# Tuning a nanobody against a bacterial HicB family protein

The target, a HicB family protein: MAKRAKKYTATVERDEAGWWVATVHGIVGVHTQGRTLEQVRERVREALAAARPGAILGEVVIKPQDLGALLRKVQAARQRAKKQDAEAQKLLRLAARELKAKGVGRRDAGELLGVSFQRVQQLVDE

The starting binder, a 124-residue nanobody: QVKLEESGGGLVQAGGSLRLSCAASERTVSTRVMAWFRQAPGAEREFVAVITAHRGRTYYADSVKGRFTISRDNAKVTVYLQMNNLKREDTAVYFCAVLKYSGVNFPEEFYAYWGQGTQVTVSS

A model of the two together, with the target as the first chain:
């Protein structure tokens, strides 16, 4: 088996009666509800497996409308930081590969990039 | 403990209309996904239509799409099936059902509670 199991994203919202309600992106008819987020996550995983054997639950996106204004600000700030970190990792991989192509040894590349020798090797191999 | 009672079935000529109702005994059903299934003589029970509680989303079997409309009234804890342009192949016992807290909306094994059914007979 050369390919990874397909991952699906779930979206979770809170309804007017206080239930957490989840659906799965790309699969019509999967529906889950629960009183806690942990309960919903477990139940969504079960329903997804029934609808698509072998599929796994990936990201669970919780809609911020029920979290209050301050919590929405926190969530947005964390998402921006996540995106910035992902971009920095992409640039590190690009830089590590470019330094290797120019013949710079991994120890020297580590000093230039501010990471360990082992991290340079990981970045090149990714 | 949840009881579902269908009504509104009967004999109707082809091209006619019927409206089925399903009343639930428990207020909590107003937060659940509800569906209609049907069973023709000698056939397996098949999915007809479903309506979610959250956002009121609906889905229909291809054989009834455009002719049947599912709706709900949460104050009365009741789900309806408006059946228009009825055909002989619509002849069946119609059941309403309540989805388990998790599942796939179409297979009957994901439904927790069932009514006793109401007969719909379409004559030519």

The site on the target combined strand residues, including W19 and V30 to Q33, with a loop at V28 and G29 and a helix face running from R43 to A51. Residues are numbered sequentially along each chain, without an antibody numbering scheme.

In the starting model, the nanobody's CDR3 loop lay along target G29 to Q33, making backbone hydrogen bonds, and reached across to the helix. CDR1 met target W19, H31 and Q33, while CDR2 made polar contacts with target E13. All structures and effects on binding described here came from computer prediction, not from laboratory measurement.

Each mutant carried a substitution in the nanobody and was compared with the working design, meaning the best design up to that point.

## 1. G103S

With G103S, the complex was predicted to be far less stable. The binder's glycine had made a backbone hydrogen bond with the backbone of target H31, whereas the serine mutant could not be placed reliably. Glycine has only a hydrogen for a side chain, so it may have allowed an approach too close even for serine.

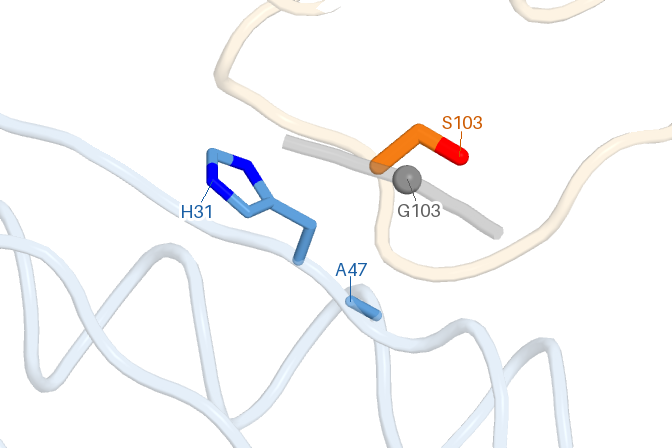
G103S overlaid on the earlier design's pose, with the old residue in gray, the new one in orange and target H31 and A47 in blue. Here and below, any dashes link polar atoms that lie close in one sampled model; the discussion ignores those that don't recur across predictions.

## 2. V33H

The prediction marked V33H as strongly affinity-reducing. Binder V33, in CDR1, had rested against target H31, and with histidine there the model found no convincing binding arrangement. A compact, nonpolar side chain probably suited this spot better than a larger polar ring.

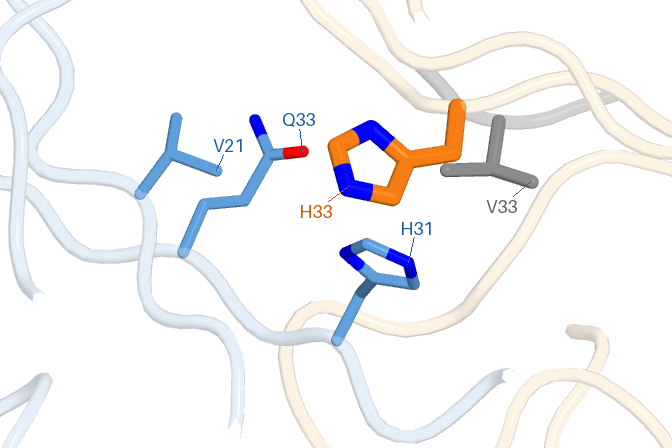
V33H with target V21, H31 and Q33.

## 3. G103R

Set against G103R, the working design remained by far the better predicted binder. Glycine's backbone pairing with target H31 gave way to an uncertain pose. Arginine is long and positively charged, and there was probably no room for it where the chains met.

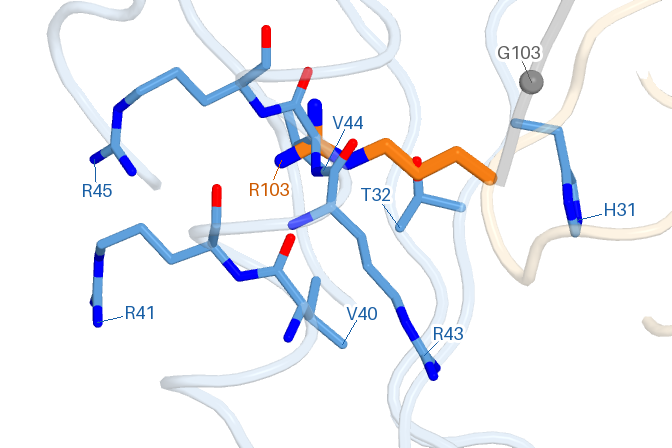
G103R overlaid on the earlier design's pose, with target residues including H31, T32, R43 and V44.

## 4. G103K

Basically, G103K pushed predicted binding sharply downward. No dependable complex emerged in which to look for the bond to target H31. Lysine is flexible, but flexibility would offer little relief if the crowding began right beside the backbone.

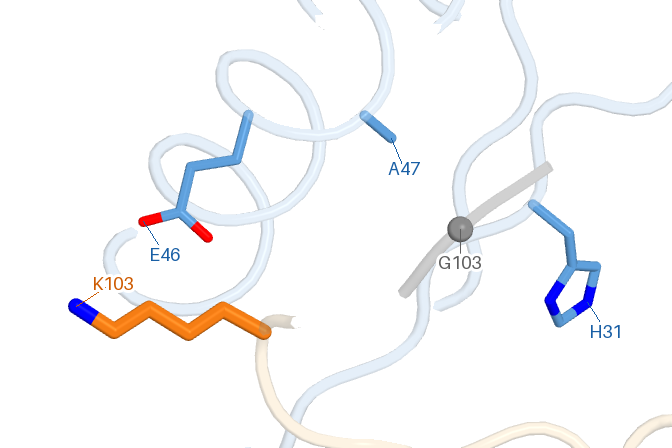
G103K overlaid on the earlier design's pose, with target H31, E46 and A47.

## 5. S102G

The S102G change seemed to hurt badly in the model. Binder S102 had nestled against target T32 and R43, hydrogen bonding to T32 and to the backbone of R43. The glycine mutant had no trustworthy pose. Removing the hydroxyl likely broke a link between the target's strand and helix, and may also have loosened CDR3.

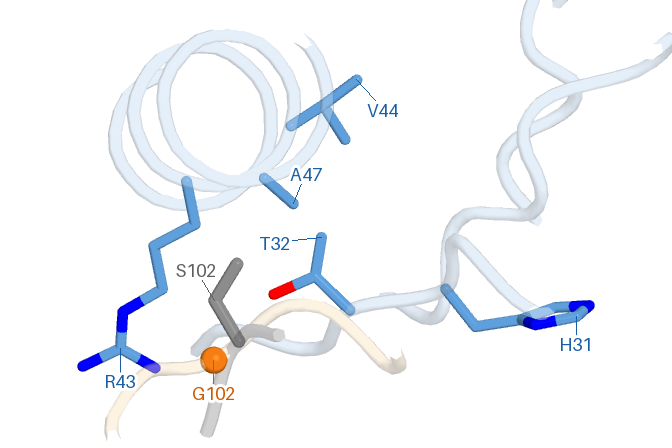
S102G with target H31, T32, R43, V44 and A47.

## 6. P107K

The P107K mutant was predicted to bind more tightly than the working design, and it took over that role. Neither proline nor lysine at this CDR3 position kept a consistent contact with the target, so the contacts did not explain the gain. One possibility is that releasing proline's backbone constraint let the loop settle more comfortably.

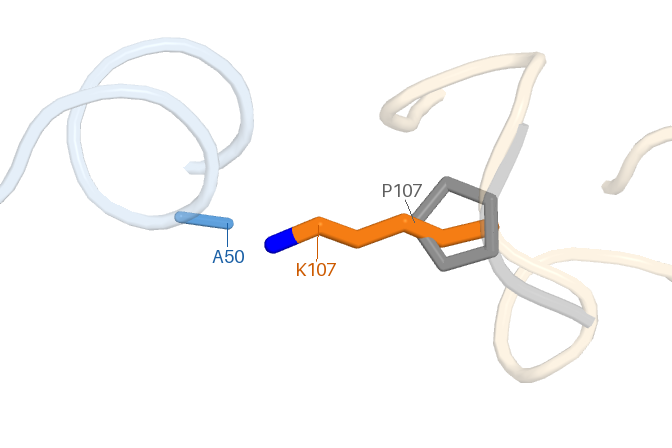
P107K with target A50.

## 7. R32S

Once the binder acquired R32S on top of P107K, the complex was expected to be less stable. Both arginine and serine only grazed target Q33, but elsewhere binder L99 lost its packing against target H31. The arginine in CDR1 may therefore have mattered indirectly, by helping to position CDR3.

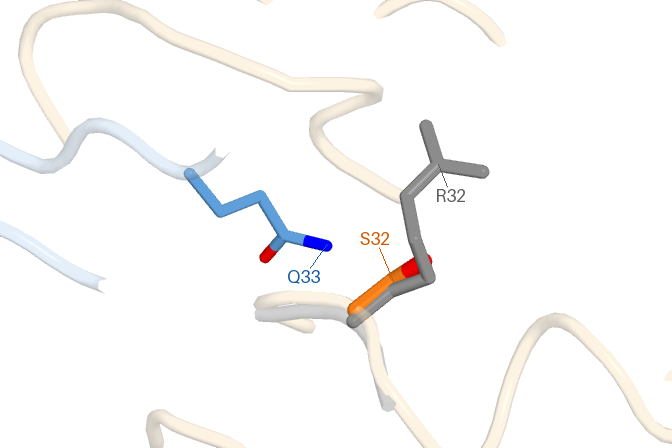
R32S with target Q33.

## 8. R32Y

R32Y was computed to be affinity-reducing. Tyrosine brushed target W19 as well as the Q33 that arginine had skimmed, while binder Y101 stopped packing against Q33. As with serine, a CDR3 contact disappeared, suggesting a supporting role for arginine that bulk alone could not fill.

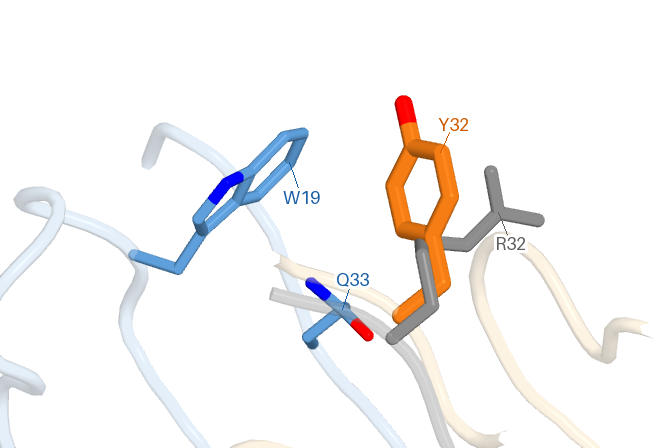
R32Y with target W19 and Q33.

## 9. V104I

Compared with V104I, the working design was predicted to be much the better binder. Binder V104 had sat against target A51 on the helix, and the isoleucine mutant could not be positioned with confidence. Isoleucine is similarly hydrophobic but one carbon larger, which pointed to a tight limit on space.

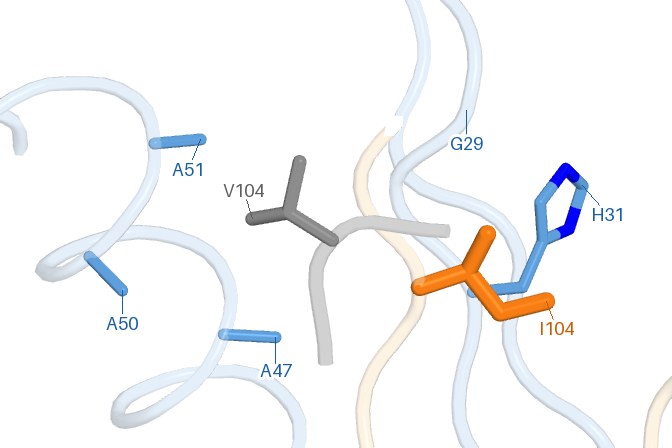
V104I with target G29, H31, A47, A50 and A51.

## 10. F110I

Put simply, F110I drove modelled binding far downward. The binder's phenylalanine had leaned on target A50, whereas isoleucine made no lasting contact. Alanine projects very little from a helix, so covering it may have required the reach and flat face of the ring.

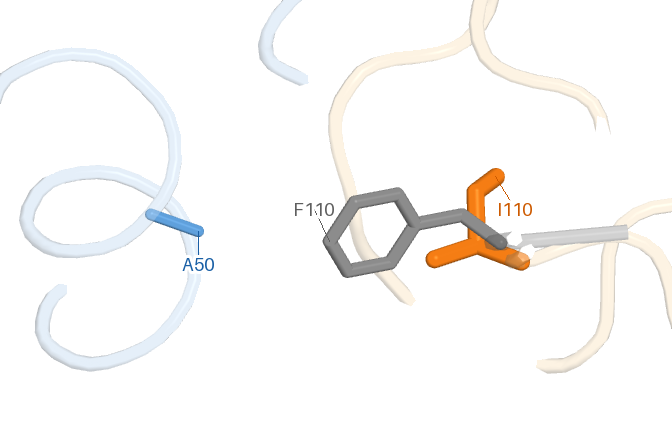
F110I with target A50.

## 11. G103N

The G103N change appeared to do serious harm to predicted binding. Where glycine had paired with the backbone of target H31, asparagine left the pose unresolved. Asparagine can adopt some backbone shapes typical of glycine, so its failure was consistent with a shortage of room.

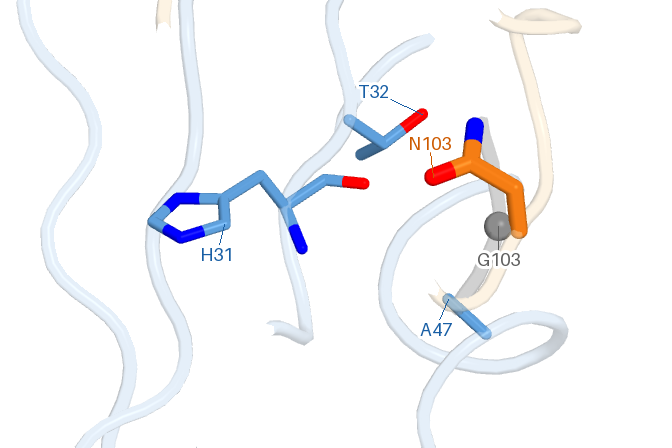
G103N with target H31, T32 and A47.

## 12. G103D

The G103D mutant was modelled as binding far less tightly than the working design. Again, no reliable arrangement replaced the one in which glycine bonded to target H31. Negative, positive and neutral side chains had now all fared poorly, making charge an unlikely explanation.

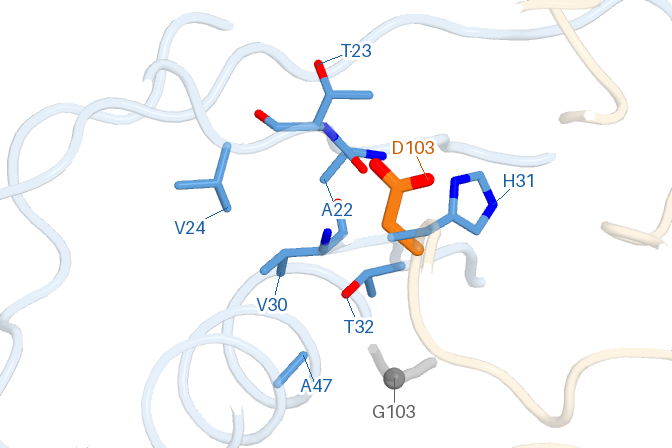
G103D overlaid on the earlier design's pose, with target residues including V30, H31, T32 and A47.

## 13. V33E

With V33E in the binder, the predicted complex was less stable. Glutamate lay against target H31 just as valine had, so the contacts alone did not account for the drop. Together with V33H, the result suggested that larger, more polar side chains were costly to bury here.

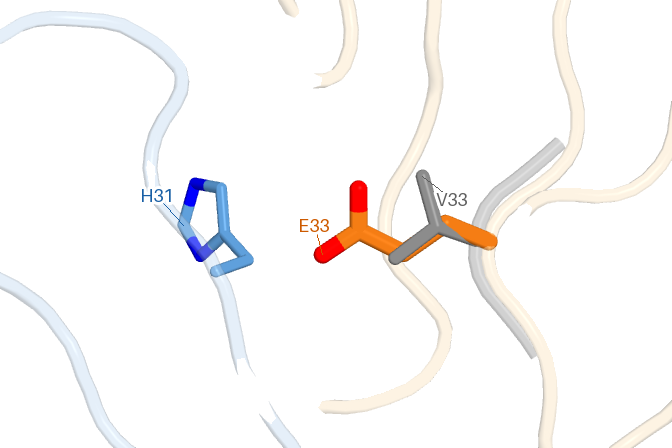
V33E with target H31.

## 14. G103S

G103S, this time in the design carrying P107K, again came out as strongly affinity-reducing in the prediction. The glycine version held its backbone bond to target H31, while the serine version had no well-defined placement. The gain at binder position 107 evidently did not relax the need for glycine.

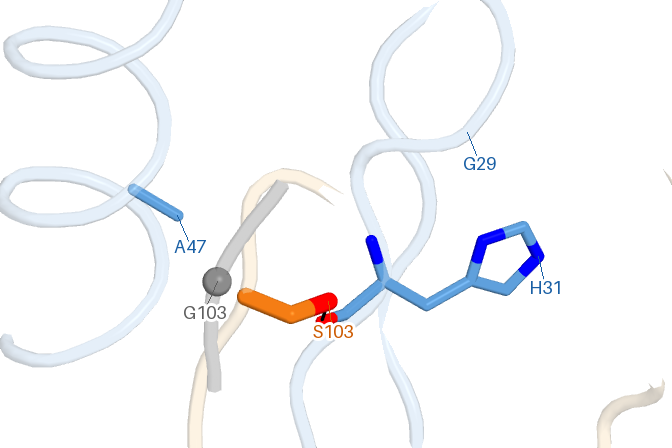
G103S with target G29, H31 and A47.

## 15. F106L

F106L roughly matched the working design as a predicted binder and was not carried forward. Phenylalanine had covered target V28 and G29, while leucine made only glancing contact with V28. Losing that packing cost little, which suggested that this ring was not a main anchor.

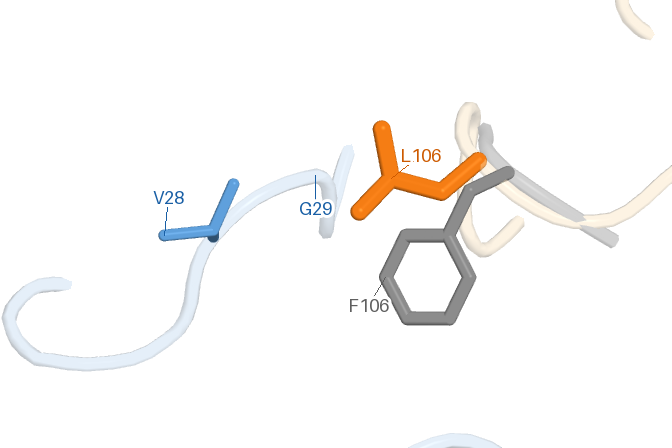
F106L with target V28 and G29.

## 16. V104T

V104T left computed binding essentially where it was, so the valine stayed. Its packing against target A51 was replaced by threonine's light contact with target G29, V30 and A51. Threonine is polar but close to valine in shape. Considering how the larger isoleucine had fared, size seemed to matter more here than hydrophobicity.

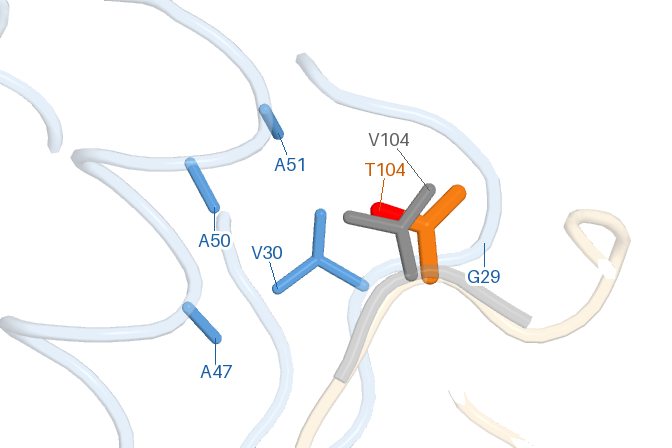
V104T with target G29, V30, A47, A50 and A51.

## 17. L99P

The L99P change looked very damaging in the prediction. Binder L99 had pressed against target H31, and the proline mutant yielded no credible pose. Proline lacks both leucine's reach and a backbone NH, so it may have removed that packing while distorting the base of CDR3.

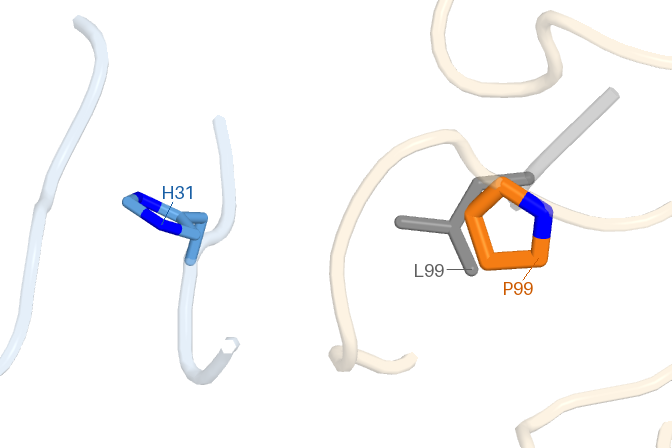
L99P with target H31.

## 18. N105V

The N105V mutant was predicted to bind more tightly than the working design, and the substitution was kept. Both asparagine and valine packed against target G29 and made a backbone hydrogen bond with it, so no new contact at this position explained the improvement. Valine favors extended backbone shapes and may have steadied CDR3 in the form needed for pairing.

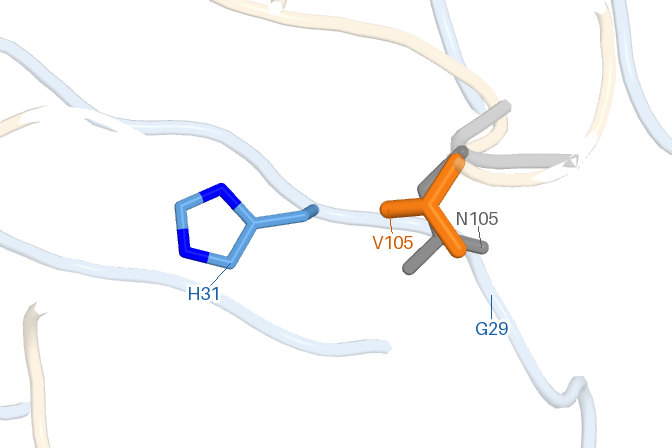
N105V with target G29 and H31.

## The resulting design

The best design overall was P107K+N105V: QVKLEESGGGLVQAGGSLRLSCAASERTVSTRVMAWFRQAPGAEREFVAVITAHRGRTYYADSVKGRFTISRDNAKVTVYLQMNNLKREDTAVYFCAVLKYSGVVFKEEFYAYWGQGTQVTVSS

Its predicted binding was far better than that of the starting nanobody, and its interface was modelled with confidence. Most contacts were unchanged, although binder T31 had gained a hydrogen bond to target W19, and binder F106 now packed against target G29 without V28.

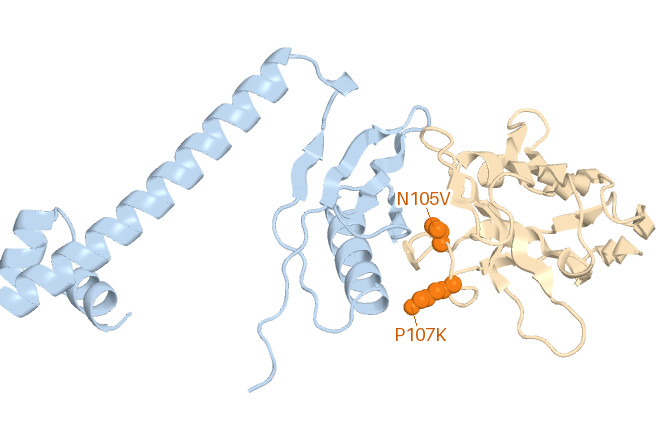
The whole final complex, with the target in pale blue, the binder in pale orange and the side chains from P107K+N105V as orange spheres.

## What this target wants from a binder

The predictions favored a CDR3 whose backbone paired closely with the target's, joining binder positions 101, 103 and 105 to target Q33, H31 and G29. Within that stretch of the binder, they preferred serine at 102 to link strand and helix, glycine at 103, and a valine-sized side chain at 104. Valine did better than asparagine at 105, and lysine better than proline at 107, possibly through loop shape.

Around this core, the models favored the binder's hydrophobic V33 and L99 against target H31, its aromatic F110 against target A50, and its R32 as likely indirect support. Binder position 106 accepted leucine in place of phenylalanine. The contacts made by binder T31, H54, R55, Y59 and Y101 were present in both the starting and final designs, but those positions were never varied.

In the binder, the predictions argued most strongly against adding a side chain at 103, removing the one at 102, enlarging 104, putting proline at 99 or histidine at 33, and trading the ring at 110 for isoleucine.